# Substitutions in an antibody Fv against Methanolobus peptidyl-tRNA hydrolase

The target was peptidyl-tRNA hydrolase from Methanolobus: MKDMWEYKQVIVIPEDVEMSPGKLGVQVAHASITPILKNLNRFDEIKEWFDDGKQQKKVVLKIKNRSKLLNFRDKATDEGYICEVIRDAGRTEVEPGTITALGFFPMKSEDIDKLTKKLSLFS

The starting Fv, numbered sequentially along each chain: VH: QVQLVQSGPEVKKPGASVKVSCKASGYDISKYALSWVRQAPGQGLEWLGWILQWVRLTNYAQKFQGRVTMTTDTSTSTASMELRSLRSDDTAVYYCARLIAYPTPTSSPNSDEWSAPWGQGTLVTVSS VL: DIQMTQSPVSLSASVGDRVTITCRASQSIGYDLNWYQQKPGRAPKLLIYYASRLQTGGPSRFSGRGSETEFSLTISSLQPEDFATYYCQQFDFLSSTFGQGTKLEIK

Structure prediction before any mutation:
Amino acid sequence: MKDMWEYKQVIVIPEDVEMSPGKLGVQVAHASITPILKNLNRFDEIKEWFDDGKQQKKVVLKIKNRSKLLNFRDKATDEGYICEVIRDAGRTEVEPGTITALGFFPMKSEDIDKLTKKLSLFS
Amino acid sequence: QVQLVQSGPEVKKPGASVKVSCKASGYDISKYALSWVRQAPGQGLEWLGWILQWVRLTNYAQKFQGRVTMTTDTSTSTASMELRSLRSDDTAVYYCARLIAYPTPTSSPNSDEWSAPWGQGTLVTVSS
Amino acid sequence: DIQMTQSPVSLSASVGDRVTITCRASQSIGYDLNWYQQKPGRAPKLLIYYASRLQTGGPSRFSGRGSETEFSLTISSLQPEDFATYYCQQFDFLSSTFGQGTKLEIK
Repeated sequence: MKDMWEYKQVIVIPEDVEMSPGKLGVQVAHASITPILKNLNRFDEIKEWFDDGKQQKKVVLKIKNRSKLLNFRDKATDEGYICEVIRDAGRTEVEPGTITALGFFPMKSEDIDKLTKKLSLFS
Repeated sequence: QVQLVQSGPEVKKPGASVKVSCKASGYDISKYALSWVRQAPGQGLEWLGWILQWVRLTNYAQKFQGRVTMTTDTSTSTASMELRSLRSDDTAVYYCARLIAYPTPTSSPNSDEWSAPWGQGTLVTVSS
Repeated sequence: DIQMTQSPVSLSASVGDRVTITCRASQSIGYDLNWYQQKPGRAPKLLIYYASRLQTGGPSRFSGRGSETEFSLTISSLQPEDFATYYCQQFDFLSSTFGQGTKLEIK
């Protein structure tokens, strides 16, 4: 199917951290851009996600808590995925350094789905 | 086959400048960051910086900020590093190296994109 | 600036030995750590990237472990061609720092 070849970026949010909609939006933005800025030498993959009419598709998923998010990060890293943990700078809602998101570098949907298929959409 | 071939050895006096070139073959030099690393005799490795053409970014180690300039010429597939105001402790072998692009589950298993080639090194000697 | 400290600075071992070299970062670097092997008169060669991933074509006797501030490189059964100097490297798009090196010599 065409969608399985489309590049997408997955972002995972821990449910045990309470965030206002605005704070959540900022943390998702950090999770989206940080993996890109740390992997700028991956020209073709960025272009497949971003350029030539591509819509930089993003999917936001949820995971029960920060401990499970870190375990998921470690699993993903061991399996060759590129991802970055996002920590809050210490605004009013959460403690400084609180883990707020995990952002993946964009890749083919079929490949990231193998890792993330048991996670639910953030709603 | 991905290769990086560097210019020959240089002998310079204190206060001069040196320009080391690095010719890439087998890949598009504009797509990958190219690092410069040096090694003084009997010493360890020291990073100088990297250049990435497609985003027109350079990033220099703070120790070399103001003394180093890195450039690329995509038409000749050649990168250059110029170090100015040379001192005797700049005597070293200078390497160019392509920054690592890691394979992922999406990656082709036989792609040269995942190699991390280094140039053969260029000895720069600074002496009076 | 991140400082990378390798231990030991040098070490003698015999063919067949299990060898472990460590690298400590002055602050957390996640998994942004590479290991290089360098033989005399040669350019360094990437061995391990992203703390634990063996470079394609690298010998399976090499393994990397660790995260954040504590990392190690292990050679499970030392071969004659493994006598070299080993460097850890912290790297991201912002900065890079090498450890001072560990020279591995034949006993």

All structures and binding effects here were computed, and none was measured in an experiment.

## VH T106→S

VH T106, in CDR-H3, packed against target M107 and K108 and hydrogen-bonded to D111 and the K108 backbone. Serine was expected to enhance affinity, and this variant became the parent, the design on which further substitutions were made.

Serine kept the hydroxyl and all the same contacts, so these did not explain the gain. Losing the methyl group may have eased a tight fit.

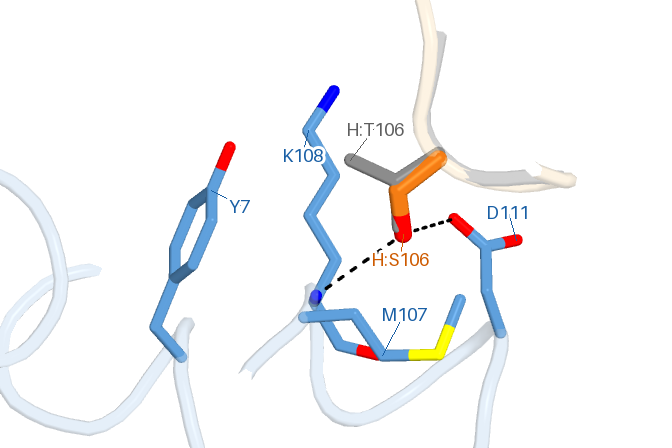
VH T106→S near target M107, K108 and D111, with the old side chain gray, the new one orange and target residues blue. The close-ups each come from a single predicted structure, whose polar contacts are dashed; the discussion ignores those that don't recur across predictions.

## VH A33→L, VH L52→I and VL D92→E

VH A33 made a backbone hydrogen bond to target N41, VH L52 rested on L40, and VL D92 only grazed K38. With all three replaced, predicted affinity was essentially unchanged, and the parent stayed.

VL E92 formed a salt bridge with target K38 and VH I52 reached both L40 and N41. However, VH L33 lacked the backbone bond and VL F93 lost its packing on N41, so gains and losses may have cancelled.

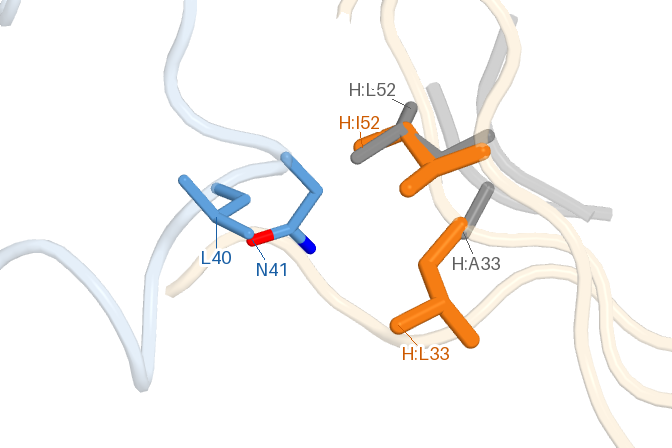
VH L52→I and A33→L beside target L40 and N41.

## VH K31→S

VH K31, in CDR-H1, lay against target F43 and D44 and formed a salt bridge with D44. The serine variant was expected to be a much weaker binder and was dropped.

It could not be placed reliably on the target. Serine is short and neutral, so the loss of both charge pairing and packing against this helix was the likely cause.

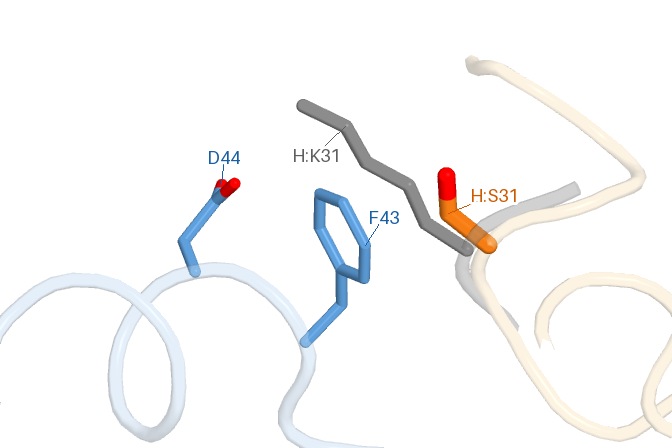
VH K31→S laid onto the parent's pose, with target F43 and D44.

## VL F93→M

VL F93, in CDR-L3, packed against target K38, L40 and N41. Methionine was expected to leave affinity about where it was, so the parent was kept.

The flexible side chain covered the same residues plus target N39. VL D92 gained a salt bridge to K38, while VH L99 lost a backbone hydrogen bond to N41. The site apparently did not require an aromatic ring.

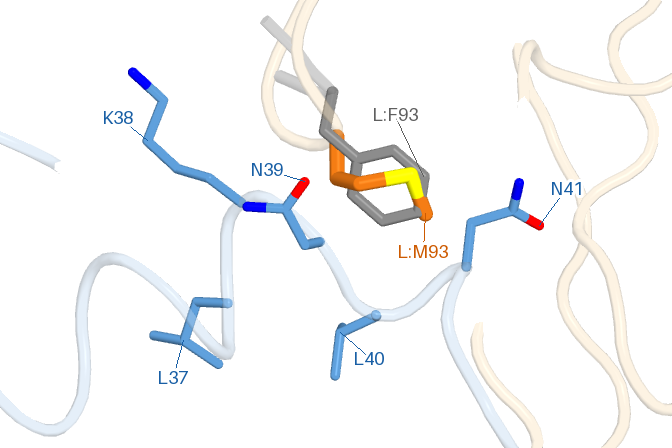
VL F93→M against target L37 through N41.

## VH S106→R

VH S106 sat against target M107 and K108, hydrogen-bonded to D111 and the K108 backbone. Arginine was expected to reduce affinity sharply and was not kept.

No dependable model of the complex emerged. Although target D111 offered an opposite charge, a site that suited serine and threonine probably had no room for arginine, and nearby K108 could have repelled it.

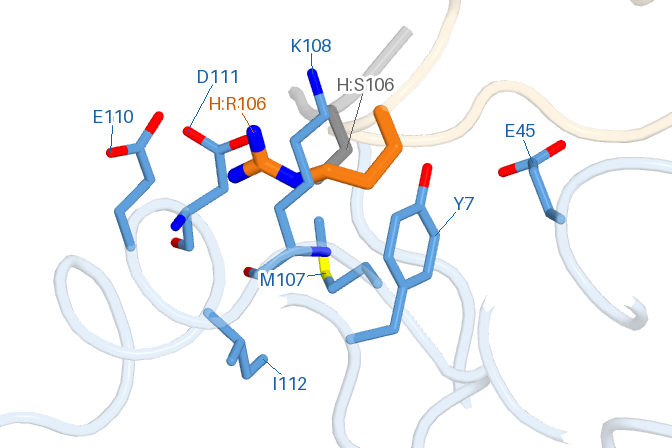
VH S106→R laid onto the parent's pose, near target M107, K108, E110 and D111.

## VH W54→Y and VL F93→M

VH W54, in CDR-H2, packed on target L40, F43 and I46 and hydrogen-bonded to the L40 backbone, while VL F93 touched K38, L40 and N41. The double variant was expected to be a stronger binder and became the parent.

VH Y54 packed on target F43 and D44 and hydrogen-bonded to D44. VH V55 picked up contact with F43 as VH K31 lost it. VL M93 behaved as before, and VL D92 and L94 engaged target K38. Since the methionine alone had been neutral, tyrosine probably supplied the gain, perhaps by pairing its hydroxyl with the carboxylate, though the two could have cooperated.

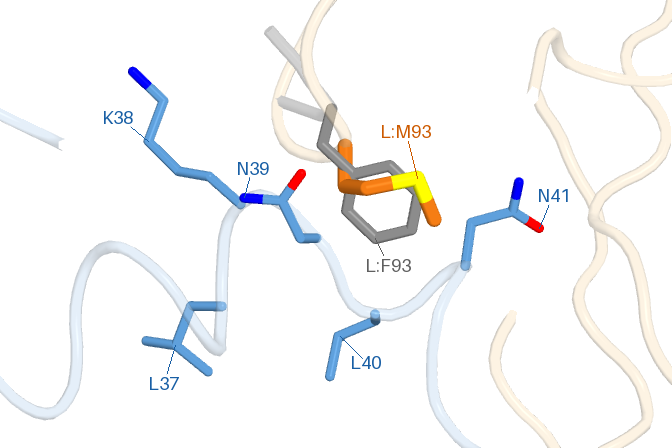
VL F93→M, one substitution of this pair, beside target L37 through N41.

## VL R53→G

VL R53, in CDR-L2, hydrogen-bonded to the backbone of target T77 and packed on G80. A large reduction in affinity was expected with glycine, and the parent stood.

The variant had no trustworthy binding pose. Glycine removed the whole side chain and may also have loosened the loop, and this variant could not separate those effects.

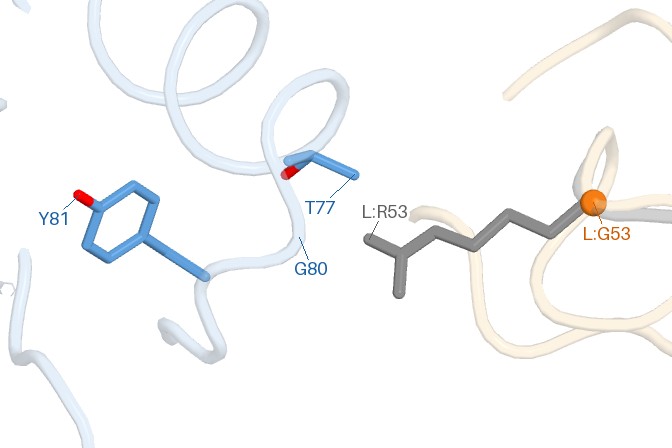
VL R53→G laid onto the parent's pose, with target T77, G80 and Y81.

## VH L52→I and VL Y50→F

VH L52 packed on target L40, whereas VL Y50 had no consistent target contact in this parent. Together, the substitutions were expected to give a far weaker binder and were discarded.

VH I52 touched target L40 and N41 and VL F50 packed on T77, but VH Y54 lost its hold on D44. Isoleucine had been tolerated in an earlier combination, which cast suspicion on removing the VL Y50 hydroxyl, especially as that tyrosine had bonded to the target C83 backbone in the starting design. Still, neither substitution was tested alone.

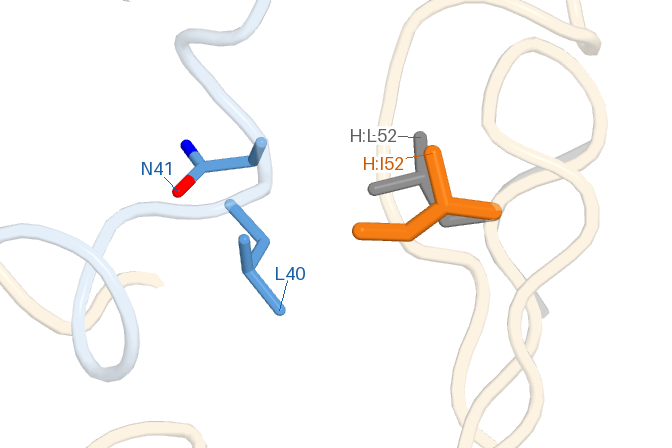
VH L52→I next to target L40 and N41.

## VH K31→T, VL Y31→L and VL R53→G

VH K31 formed a salt bridge with target D44. VL Y31 packed on R73 and T77 and hydrogen-bonded to D74, and VL R53 contacted T77 and G80. Replacing all three was expected to reduce affinity greatly, so none was retained.

The docked arrangement was too uncertain to read. VL R53→G had been very damaging alone and could have accounted for this, leaving the cost of the other two unknown.

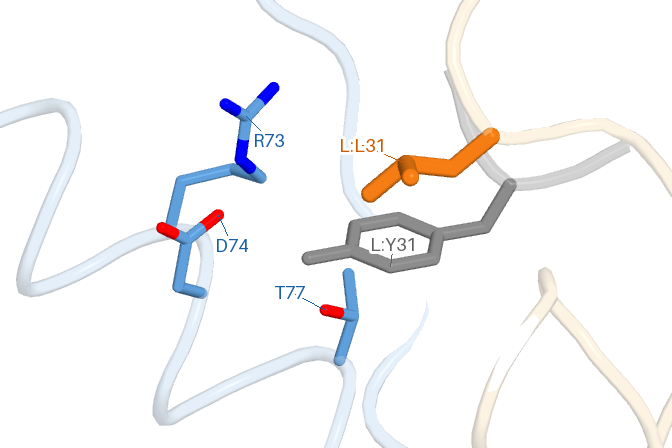
VL Y31→L with target R73, D74 and T77.

## VH P103→Y, VH S106→G and VL Y31→F

VH P103 brushed target G80, VH S106 bonded to D111 and the K108 backbone, and VL Y31 bonded to D74 while packing on R73 and T77. This variant was expected to be a much weaker binder, and the parent remained.

Again, no reliable pose was found. Removing hydrogen-bonding hydroxyls could have hurt, as could making CDR-H3 floppier by losing a proline and adding a glycine. The blame could not be divided.

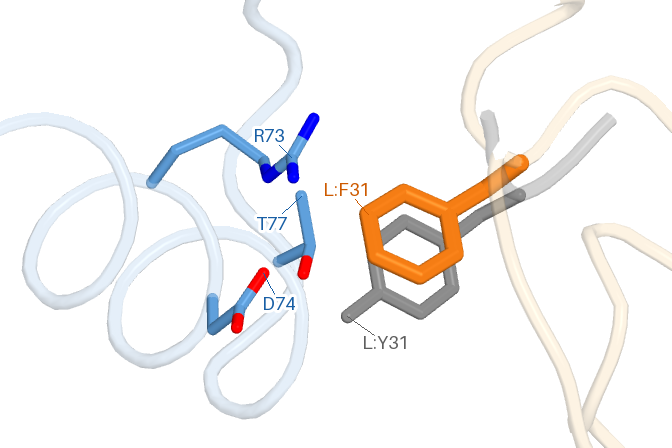
VL Y31→F with target R73, D74 and T77.

## VH A101→K

VH A101, in CDR-H3, made only glancing contact with target N41. Lysine was expected to enhance affinity and was carried forward in a new parent.

It hydrogen-bonded to the target N41 backbone and packed along R42, while VL Y50 and R53 gained bonds to the backbones of C83 and Y81, respectively. The long side chain probably reached surface that alanine could not, despite sharing the charge of R42.

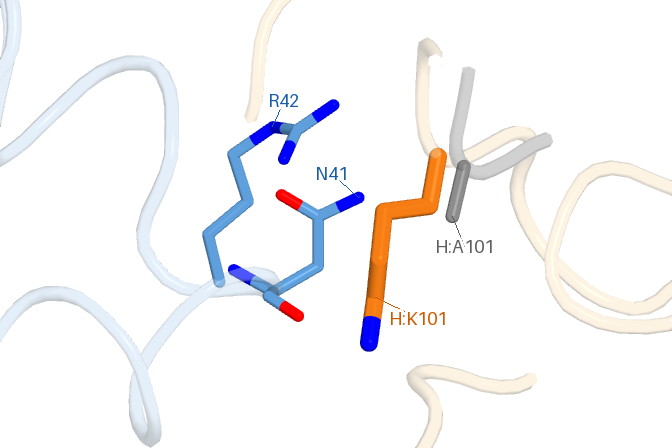
VH A101→K beside target N41 and R42.

## VL D32→Y

VL D32, in CDR-L1, formed a salt bridge with target K38 but also sat near the like-charged E84. Tyrosine was expected to give a binder of similar strength and was not adopted.

It packed on target K38 and E84 and hydrogen-bonded to N39 and E84, and VL M93 gained a backbone bond to K38. Those contacts and the relief of repulsion may only have offset the lost salt bridge and the loss of the VH K101 bond to N41.

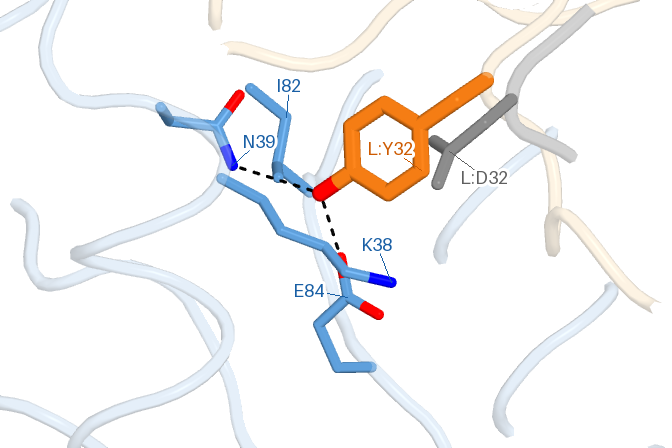
VL D32→Y among target K38, N39, I82 and E84.

## VH P105→V and VL D32→Y

VH P105 packed on target G80 and Y81, and VL D32 lay between K38 and E84. No appreciable change in affinity was expected from this pair, which left the parent in place.

Valine, which has the backbone NH that proline lacks, hydrogen-bonded to the target G80 backbone and still packed on Y81. VL Y32 bonded to N39, but VH K101 and VL Y50 lost their bonds to the target backbone. With tyrosine neutral alone, valine seemed tolerated without adding anything.

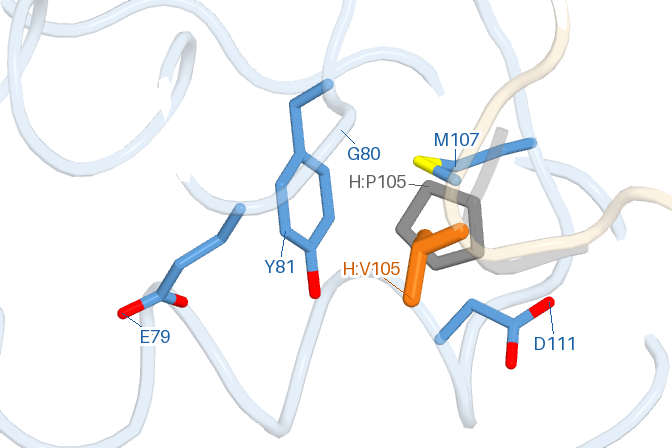
VH P105→V near target G80, Y81 and M107.

## VL R53→M

In this parent, VL R53 hydrogen-bonded to the backbones of target T77 and Y81 and packed on G80. Affinity was expected to hold roughly steady with methionine, and arginine was kept.

Methionine only skimmed target T77 and D78, and VH K101 lost its bond to N41. The arginine's charge and hydrogen bonds therefore looked dispensable. The earlier glycine result more likely reflected lost bulk or added loop flexibility, although the parents differed.

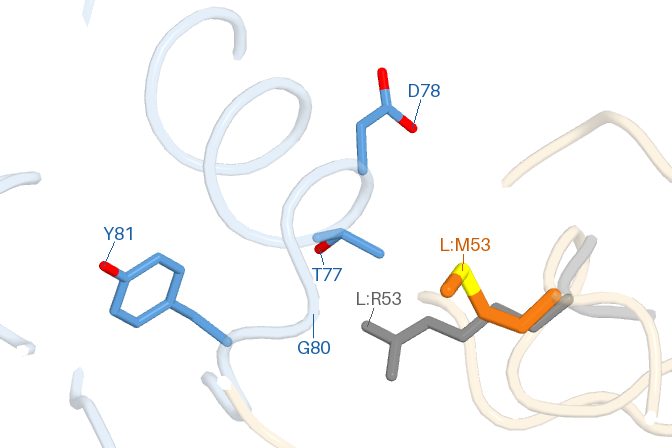
VL R53→M with target T77, D78, G80 and Y81.

## VH K101→Q and VL G30→D

VH K101 bonded to the target N41 backbone and packed on R42, while VL G30 had no stable contact. The combination was expected to reduce affinity and was set aside.

VH Q101 kept the packing but not the bond. VL D30 formed salt bridges with target R73 and R87 yet came close to E84, and VL Y50 and R53 lost their bonds to C83 and Y81. Either substitution could have been responsible, and the new salt bridges evidently did not compensate.

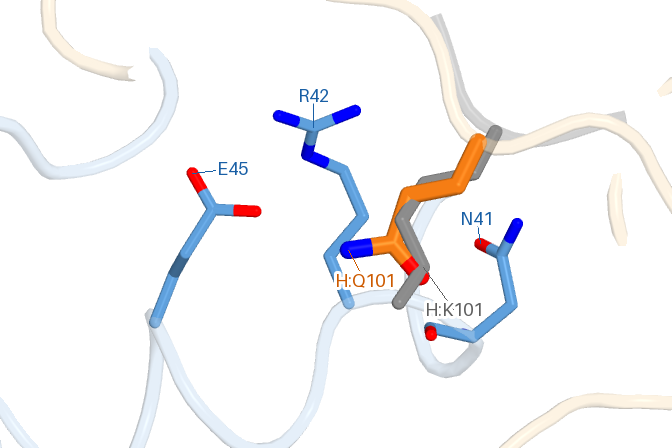
VH K101→Q near target N41, R42 and E45.

## VH L57→T, VH L99→P and VL D32→Y

VH L57 made slight contact with target L40, VH L99 had no persistent contact, and VL D32 paired with K38 close to E84. The triple variant was expected to be a stronger binder and replaced the parent.

VH T57 made no steady contact, and VH P99 just reached target N41. VL Y32 packed on K38 and E84 and bonded to N39 and E84. VH S106 gained contacts with M107 and K108, and VH K101 traded its N41 bond for packing. As tyrosine alone had been neutral, the gain probably involved one or both VH substitutions. Their own contacts did not explain it, though proline may have stiffened CDR-H3.

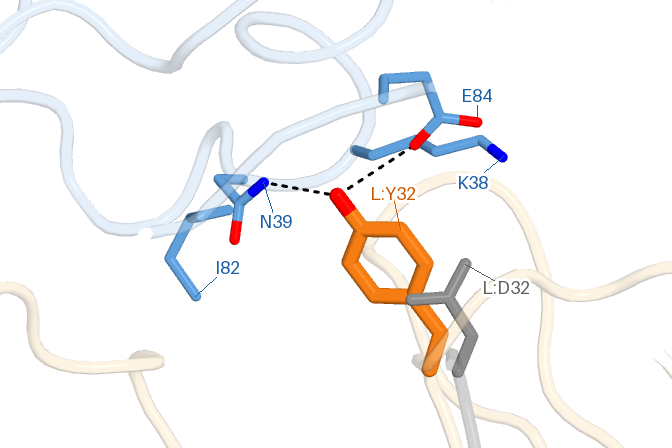
VL D32→Y, from the triple variant, with target K38, N39, I82 and E84.

## The resulting design

The best design carried VH W54→Y, L57→T, L99→P, A101→K and T106→S, plus VL D32→Y and F93→M. It was expected to be a far stronger binder than the starting Fv, and its interface was modelled with confidence.

Its sequence was: VH: QVQLVQSGPEVKKPGASVKVSCKASGYDISKYALSWVRQAPGQGLEWLGWILQYVRTTNYAQKFQGRVTMTTDTSTSTASMELRSLRSDDTAVYYCARPIKYPTPSSSPNSDEWSAPWGQGTLVTVSS VL: DIQMTQSPVSLSASVGDRVTITCRASQSIGYYLNWYQQKPGRAPKLLIYYASRLQTGGPSRFSGRGSETEFSLTISSLQPEDFATYYCQQFDMLSSTFGQGTKLEIK

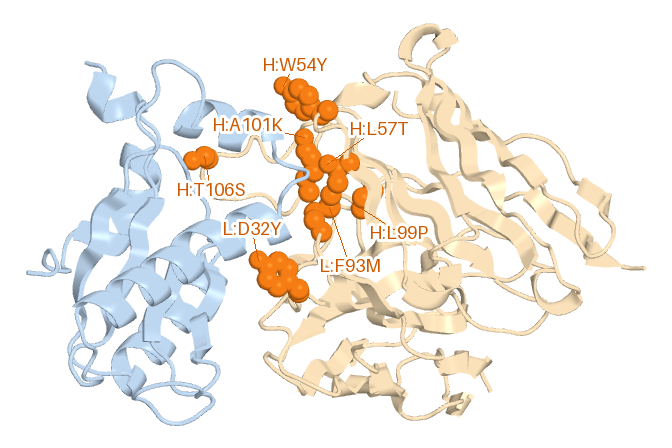
The final complex, with the target pale blue, the Fv pale orange and side chains that differ from the start as orange spheres.

## What the predictions favored for this target

Target K38 through D44 carried much of the interface. The predictions favored tyrosine at VH 54 against F43 and D44, and a long lysine at VH 101 along N41 and R42, flanked by the backbone bonds of VH I100 and Y102. Around target K38, VL 93 accepted methionine or phenylalanine, and VL 32 accepted tyrosine or aspartate. Lysine at VH 31 was strongly preferred to serine, although it made no steady contact in the final model.

At target M107, K108 and D111, the preference was for a small hydroxyl side chain at VH 106, ideally serine. The stretch from target R73 to C83 was met by VL Y31, Y50 and R53, with VH P105 or valine against G80 and Y81. VL 53 appeared to need a substantial side chain more than a charge. Both tyrosines looked worth keeping, though they were only replaced in combinations.

The clearest things to avoid were arginine at VH 106, serine at VH 31 and glycine at VL 53. Added salt bridges did not by themselves predict stronger binding, as they could come with lost contacts elsewhere.